Designing a minibinder against OsmC

The binder covered a largely nonpolar surface of the osmotically inducible protein OsmC from Synechococcales. A helix formed the middle of this surface, with a short strand and a loop to one side and a second helical stretch to the other. The binder, a helical protein of 94 residues, met it mainly with its third and fourth helices. All structures here were computed, and the effect of each sequence change was judged from the predicted interface, with nothing measured.

Target sequence: MSPQRTFQFRLRSSHAAPDRATEGLVVEFLTDSGQWEPQQLSLTMPGFRIYLIALLLCQHVYLVANAREKAIPLQQVEADFVVTTSSDWIIDSVDGDFRIRLDANASAQERNLADADAIAYMQERMKLCPISRNLPESVRKRIDLTALS

Starting binder sequence: GGHGGLSEEEREFFREVKRILRELIEEYDDEDAEFLRHILRELDRIEERLDEEGDENRRNARLAAVFVAAALAIMFRNGLISLEDLREFLEALS

Predicted structure:
């Protein structure tokens, strides 16, 4: 029996009026020493880490795009992203816990656009990002999206 | 980080992604080839802004899009996704 491998990432992004596009982004990876290290994107990263970060970012792009389409006054996204694999690097599960914060200066009417139905819709759209939807059927995939006040 | 200019890793990253796109453009006609050329122009624009951008978090935001686009281009070349999948992603970025 080969031991399972676990890869943990954190994401934080910032967004501002008027278009709410991503203005700043930090991705961190939990190293073997237990330290969270900011990731500089490069071709010299381990190939599997490149793939996992792309998967996380693909889900993030779909979150942001759908929030913008709904005119949600997005200010910040935070995420915890965990992938498990077999010892042979075969992905077993992908778990994403995404949290959005709305612009405190936006009107109550604008902030109310991020209602339960919108959140559920965006959560389902994130599963349809090209990298996620091409994961094998055997992979247990979970994406949770919540709005923080 | 935190200073302008592209690192060797970043230059290699852009070079590889652009090479894949140029190869794909040769395989397609009409609207699909023009769409791929549009992607190439957007990559050139992003590369220029990265060369001038000193803020690490803003550089990461731009690199994130390129990073995903590169992964998707590789998946497309290997038959794992369709051109429409790639188009949908890039439209979501804009």
């Amino acid at each position: 029996m080969s031991p399972q491998r676990t890869f943990q990432f954190r994401l934080r992004s910032s967004h501002a009026a008027p278009d709410r596009a991503t203005e700043g982004l930090v991705v961190e990876f939990l190293t073997d020493s237990g330290q969270w290290e900011p990731q500089q994107l490069s071709l010299t990263m381990p190939g599997f880490r490149i793939y996992l970060i792309a998967l996380l970012l693909c889900q993030h792009v779909y979150l942001v795009a759908n929030a913008r389409e709904k005119a949600i006054p997005l200010q910040q996204v935070e995420a915890d992203f965990v992938v498990t694999t077999s010892s042979d690097w075969i992905i077993d599960s992908v778990d994403g816990d995404f949290r959005i914060r709305l612009d405190a200066n936006a009107s109550a009417q604008e902030r109310n656009l991020a209602d339960a139905d919108a959140i559920a819709y965006m959560q389902e759209r994130m599963k349809l990002c090209p990298i996620s939807r091409n994961l094998p059927e055997s992979v247990r995939k979970r994406i949770d999206l919540t709005a923080l006040s | 980080g935190g200073h302008g200019g592209l690192s060797e890793e970043e230059r290699e990253f852009f070079r590889e992604v652009k090479r894949i796109l140029r190869e794909l453009i040769e395989e397609y006609d009409d609207e699909d080839a023009e769409f791929l050329r549009h992607i190439l122009r957007e990559l050139d624009r992003i590369e220029e802004r990265l060369d001038e951008e000193g803020d690490e978090n803003r550089r990461n935001a731009r690199l994130a899009a390129v990073f995903v686009a590169a992964a998707l281009a590789i998946m497309f070349r290997n038959g794992l996704i369709s051109l429409e999948d790639l188009r949908e992603f890039l439209e979501a970025l804009s």

Each mutant was made from the best design so far, called the parent, and compared with it. Replacements always refer to the binder.

The first mutant combined Phe67Tyr and Phe89Ile. Phe67, on the third helix, lay among the target's Leu41, Met45, Ile50, Ile53 and Ala54, while Phe89, on the fourth, rested against its Cys58 and Val61. The modelled interaction got much weaker, and the binder could no longer be placed reliably. Tyrosine may have pushed a hydroxyl into a nonpolar pocket, or isoleucine may have failed to cover the area of a ring, but the two effects could not be separated.

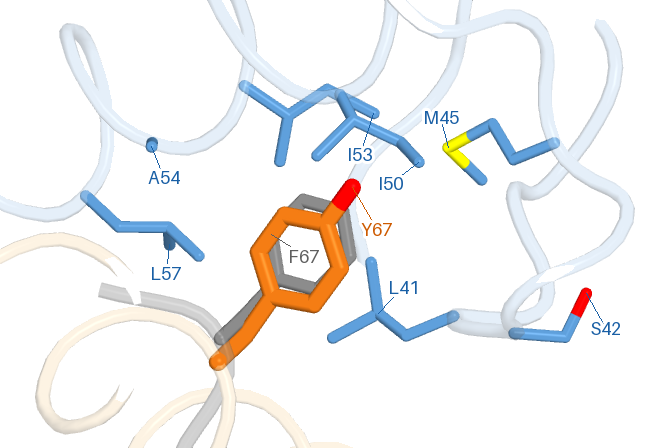
Phe67Tyr near the target's Leu41, Met45, Ile50, Ile53 and Ala54, with the old side chain in gray, the new one in orange and target residues in blue. Only one of the repeated predictions is pictured each time, with dashes for its possible hydrogen bonds; the text goes by what most predictions agree on, which may be fewer bonds.

Gly1Lys changed the binder's N-terminal residue, which had no consistent contact with the target. Predicted binding was essentially unchanged, and the parent stayed. The lysine found no lasting partner either, as might be expected at a flexible chain end.

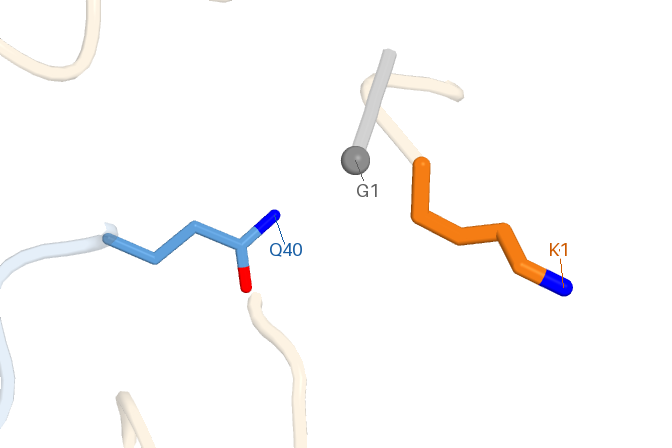
Gly1Lys, shown with the target's Gln40.

Leu63Val shortened a third-helix side chain that leaned against the target's Leu41. This mutant was predicted to bind worse. Valine still reached Leu41, so the cost may have come from a poorer fit or from the lower helix propensity of a side chain branched at its beta carbon.

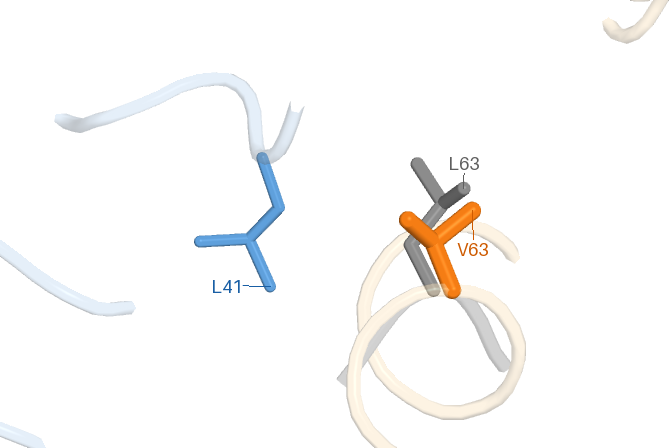
Leu63Val beside the target's Leu41.

Ala61Tyr put an aromatic ring on the third helix where a methyl group had sat against the target's Thr22 and Gly24. The replacement was predicted to destabilize the complex severely, and no dependable binding arrangement emerged. Glycine has no side chain and lets a helix come very close, which probably left no room for tyrosine.

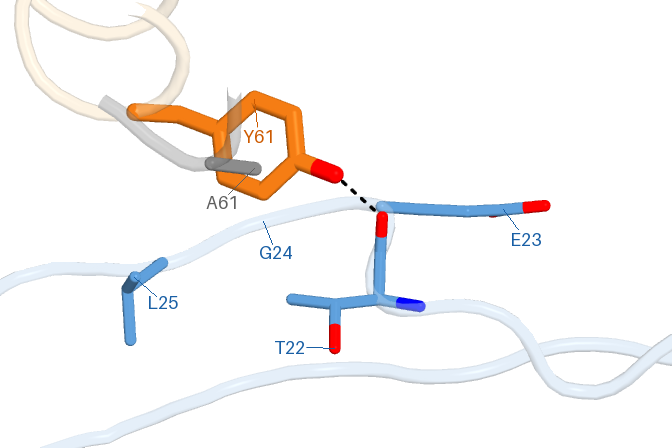
Ala61Tyr with the target's Thr22, Glu23, Gly24 and Leu25.

Phe89Pro and Ala92Asp were made together in the fourth helix, where Phe89 touched the target's Cys58 and Val61 and Ala92 touched its Tyr62. Predicted binding was far worse, with the binder's position left uncertain. Either could have been responsible: proline lacks the amide hydrogen needed within a helix, and aspartate brings a charge to what had been a nonpolar contact.

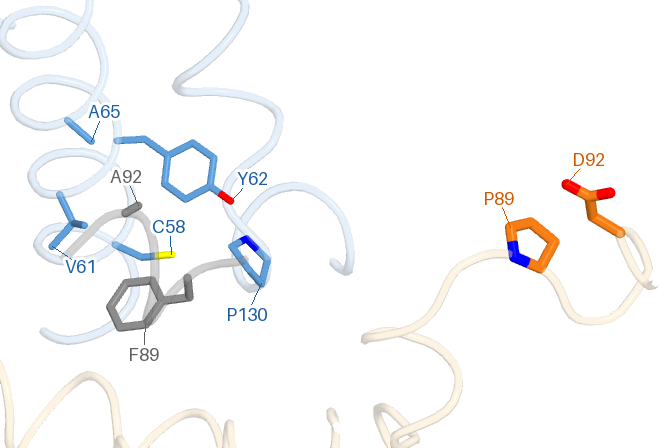
Phe89Pro and Ala92Asp, laid onto the parent's pose, with the target's Cys58, Val61, Tyr62, Ala65 and Pro130.

Another mutant paired Glu16Ala with Ala64Leu. Glu16, on the first helix, only grazed the target's Leu43, and Ala64, on the third, sat against its Leu57. The modelled interaction became much weaker and yielded no trustworthy complex. Crowding by the larger leucine was a plausible cause, since alanine already reached the target, although a contribution from Glu16Ala could not be excluded.

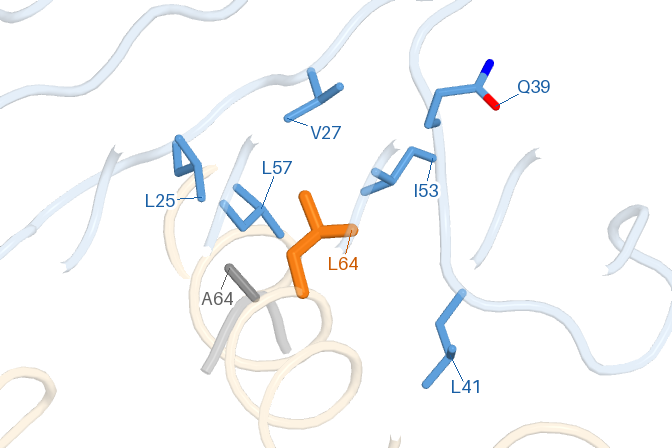
Ala64Leu among the target's Leu25, Leu41, Ile53 and Leu57.

Leu72Tyr came with Glu88Asp. Leu72, on the third helix, contacted the target's Ile131, and Glu88, on the fourth, formed a salt bridge with its Arg133. The pair was predicted to destabilize the complex greatly, and the binder had no well-defined placement. Tyrosine may have been too bulky for the site, and the shorter aspartate may have fallen short of the arginine. Neither was tested alone.

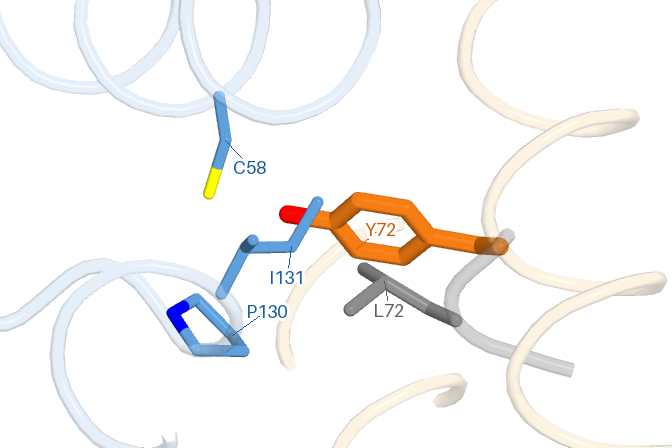
Leu72Tyr near the target's Cys58, Pro130 and Ile131.

Ala71Val enlarged a third-helix residue that made only glancing contact with the target's Ala54 and Ile131. The modelled interaction got stronger, and this mutant became the parent. Valine settled against Ala54, though the binder's Met75 lost its contact with Ile131. The two added methyl groups probably filled a small nonpolar gap over the target's central helix.

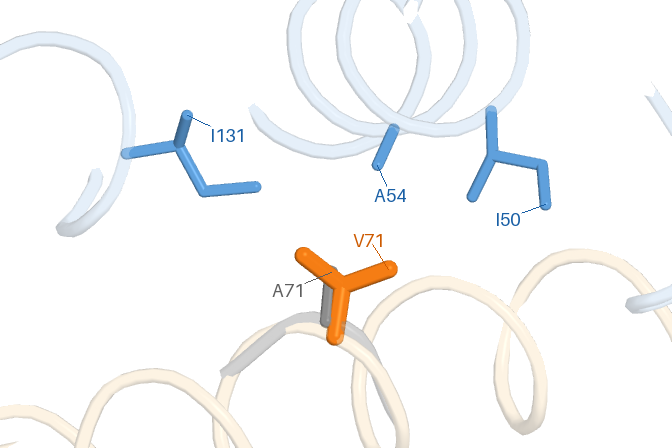
Ala71Val with the target's Ile50, Ala54 and Ile131.

Leu72Val trimmed the neighbouring residue, which in the new parent lay against the target's Pro130 and Ile131. The mutant was predicted to bind better and was carried forward. Valine kept both contacts while the interface shifted around it. The binder's Ala64 gained the target's Leu25, Phe67 gained Leu57, and Met75 returned to Ile131. In exchange, the binder's Asn60 no longer rested on Leu25, Ile81 left Asn134, and Glu88 lost its salt bridge to Arg133. A more compact side chain may have let the helix seat better, which would also fit the poor result of the mutant carrying tyrosine here.

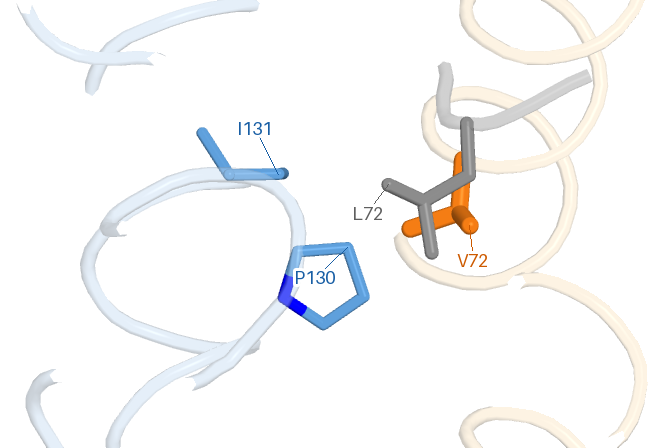
Leu72Val against the target's Pro130 and Ile131.

Leu93Ala cut back a residue at the end of the fourth helix that covered the target's Val61. The modelled interaction weakened, so the leucine was kept. Alanine still touched Val61 but presumably buried less of its nonpolar surface.

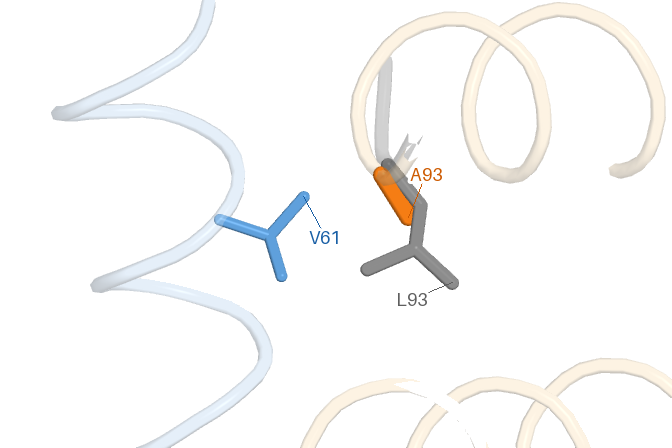
Leu93Ala next to the target's Val61.

Phe67Leu and Val68Pro altered adjacent positions in the third helix. Phe67 by then touched the target's Leu41, Ser42, Met45, Ile50, Ile53, Ala54 and Leu57, and Val68 met its Ala54, Leu57 and Cys58. This mutant was predicted to bind far worse. Leucine retained only Leu57, while proline kept Leu57 and Cys58. New contacts from the binder's Glu9 to the target's Thr44, and from Val71 to Ile131, did not compensate. The emptied pocket and a proline in mid-helix were both likely liabilities, and their shares were unknown.

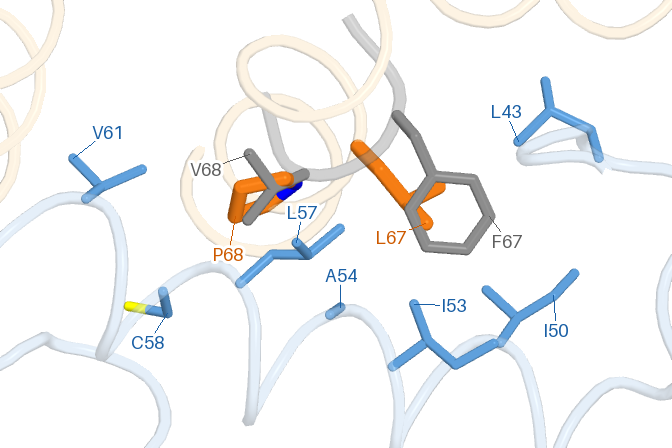
Phe67Leu and Val68Pro with the target's Leu43, Ile50, Ile53, Ala54, Leu57, Cys58 and Val61.

Glu16Asp was combined with Val68Trp. Glu16 still just brushed the target's Leu43, whereas Val68 faced Ala54, Leu57 and Cys58 on the target's central helix. The modelled interaction was much weaker, and no reliable docking was found. Tryptophan was the likelier cause, being hard to accommodate between closely apposed helices, but it was not tested without the aspartate.

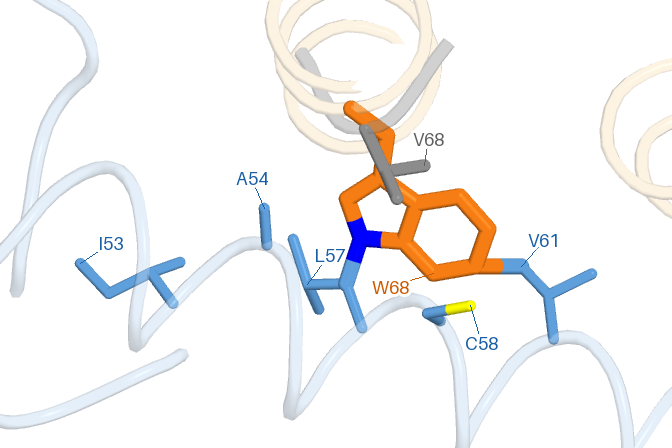
Val68Trp facing the target's Ile53, Ala54, Leu57, Cys58 and Val61.

Phe13Ile and Glu16Pro both fell in the first helix. Phe13 lay against Ser42 and Leu43 in the target's loop, and Glu16 was at the fringe of Leu43. Together they were predicted to stabilize the complex, and the mutant became the parent. Isoleucine kept Ser42, and proline made a fuller contact with Leu43. The binder's Phe67 also reached Leu43, and the backbone of its Leu80 gained a hydrogen bond to the target's Asn134. Proline's nonpolar ring may have suited Leu43 better than a carboxylate, or the pair may have repositioned the first helix. Neither replacement could be credited alone.

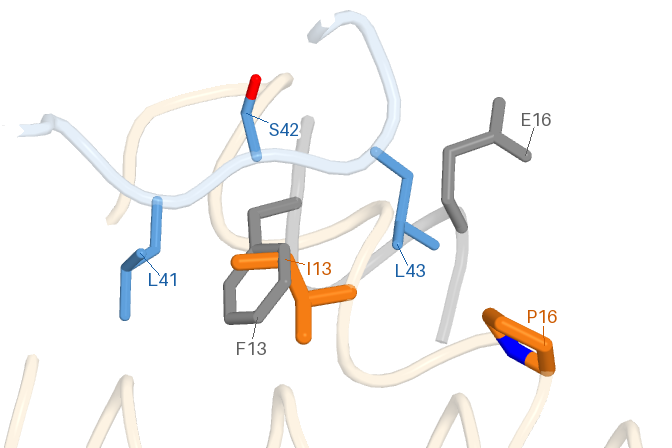
Phe13Ile and Glu16Pro along the target's Leu41, Ser42 and Leu43.

Leu63Gln placed a polar side chain at a third-helix position that now only skimmed the target's Leu41. It was predicted to destabilize the complex markedly. This was despite glutamine lying against Leu41 and hydrogen-bonding to its backbone, so the contacts did not explain the loss. Since valine had also done worse, leucine may have offered a useful combination of nonpolar bulk and helix stability.

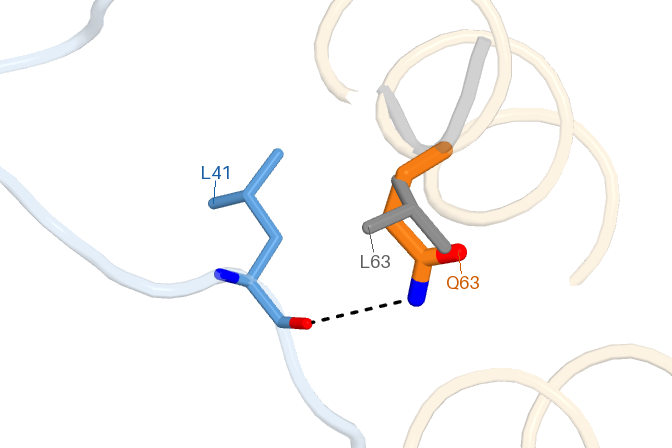
Leu63Gln beside the target's Leu41.

Arg58Ala removed a third-helix side chain that formed a salt bridge with the target's Glu23. The modelled interaction stayed about the same, and the parent was retained. Alanine made only faint contact with Glu23 and Gly24. The bridge apparently added little, as is common for charge pairs exposed to water.

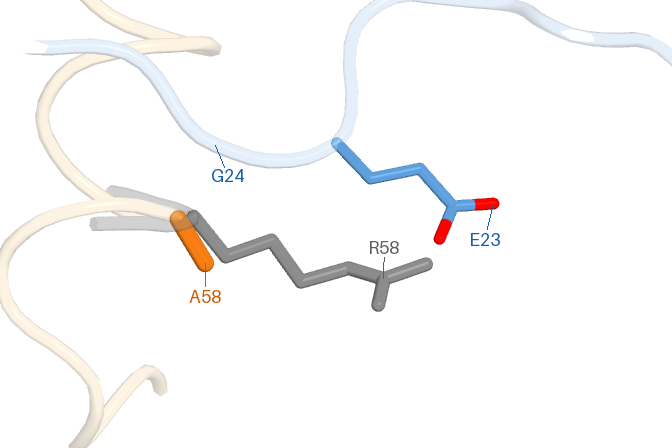
Arg58Ala with the target's Glu23 and Gly24.

The best design overall carried Phe13Ile, Glu16Pro, Ala71Val and Leu72Val. It was predicted to bind far better than the starting binder, and its interface was modelled with confidence.

Final binder sequence: GGHGGLSEEEREIFRPVKRILRELIEEYDDEDAEFLRHILRELDRIEERLDEEGDENRRNARLAAVFVAAVVAIMFRNGLISLEDLREFLEALS

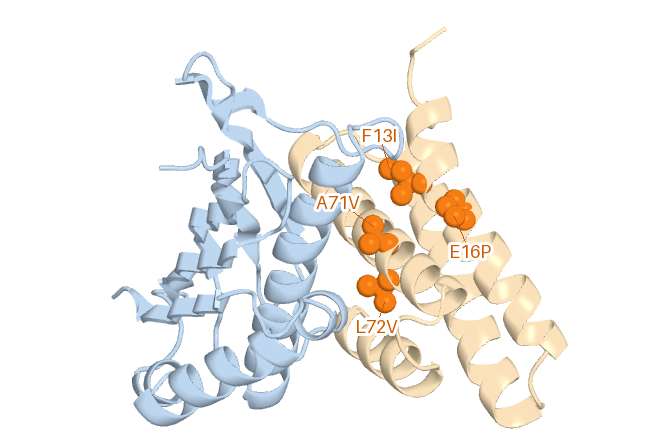
The final complex, with the target in pale blue, the binder in pale orange and side chains that differ from the start as orange spheres.

The predictions favored a closely fitted nonpolar face on the binder's third helix. Phe67 made the broadest contact, spanning the target's Leu41 loop and central helix. Valines suited position 71, over the target's Ala54, and position 72, against its Pro130 and Ile131. Alanine was preferred at 61, opposite the target's Gly24, and leucine at 63 and 93. Ala64, Val68, Phe89 and Ala92 completed this face and appeared worth keeping, although they, like Phe67, were changed only in double mutants. Ile13 and Pro16 were favored as a pair against the target's Ser42 and Leu43.

Polar contacts ringed this core, including backbone hydrogen bonds to the target's Leu25 and Asn134 and salt bridges from the binder's Asp85 and Glu88 to the target's Arg133 and Arg125. The one salt bridge removed by a single replacement, at binder position 58, seemed dispensable. The predictions argued against a bulky side chain at 61, a shorter or polar one at 63, and a small one at 93. More tentatively, they disfavored large side chains at 64, 68 and 72, and prolines within the two helices that carried most of the interface.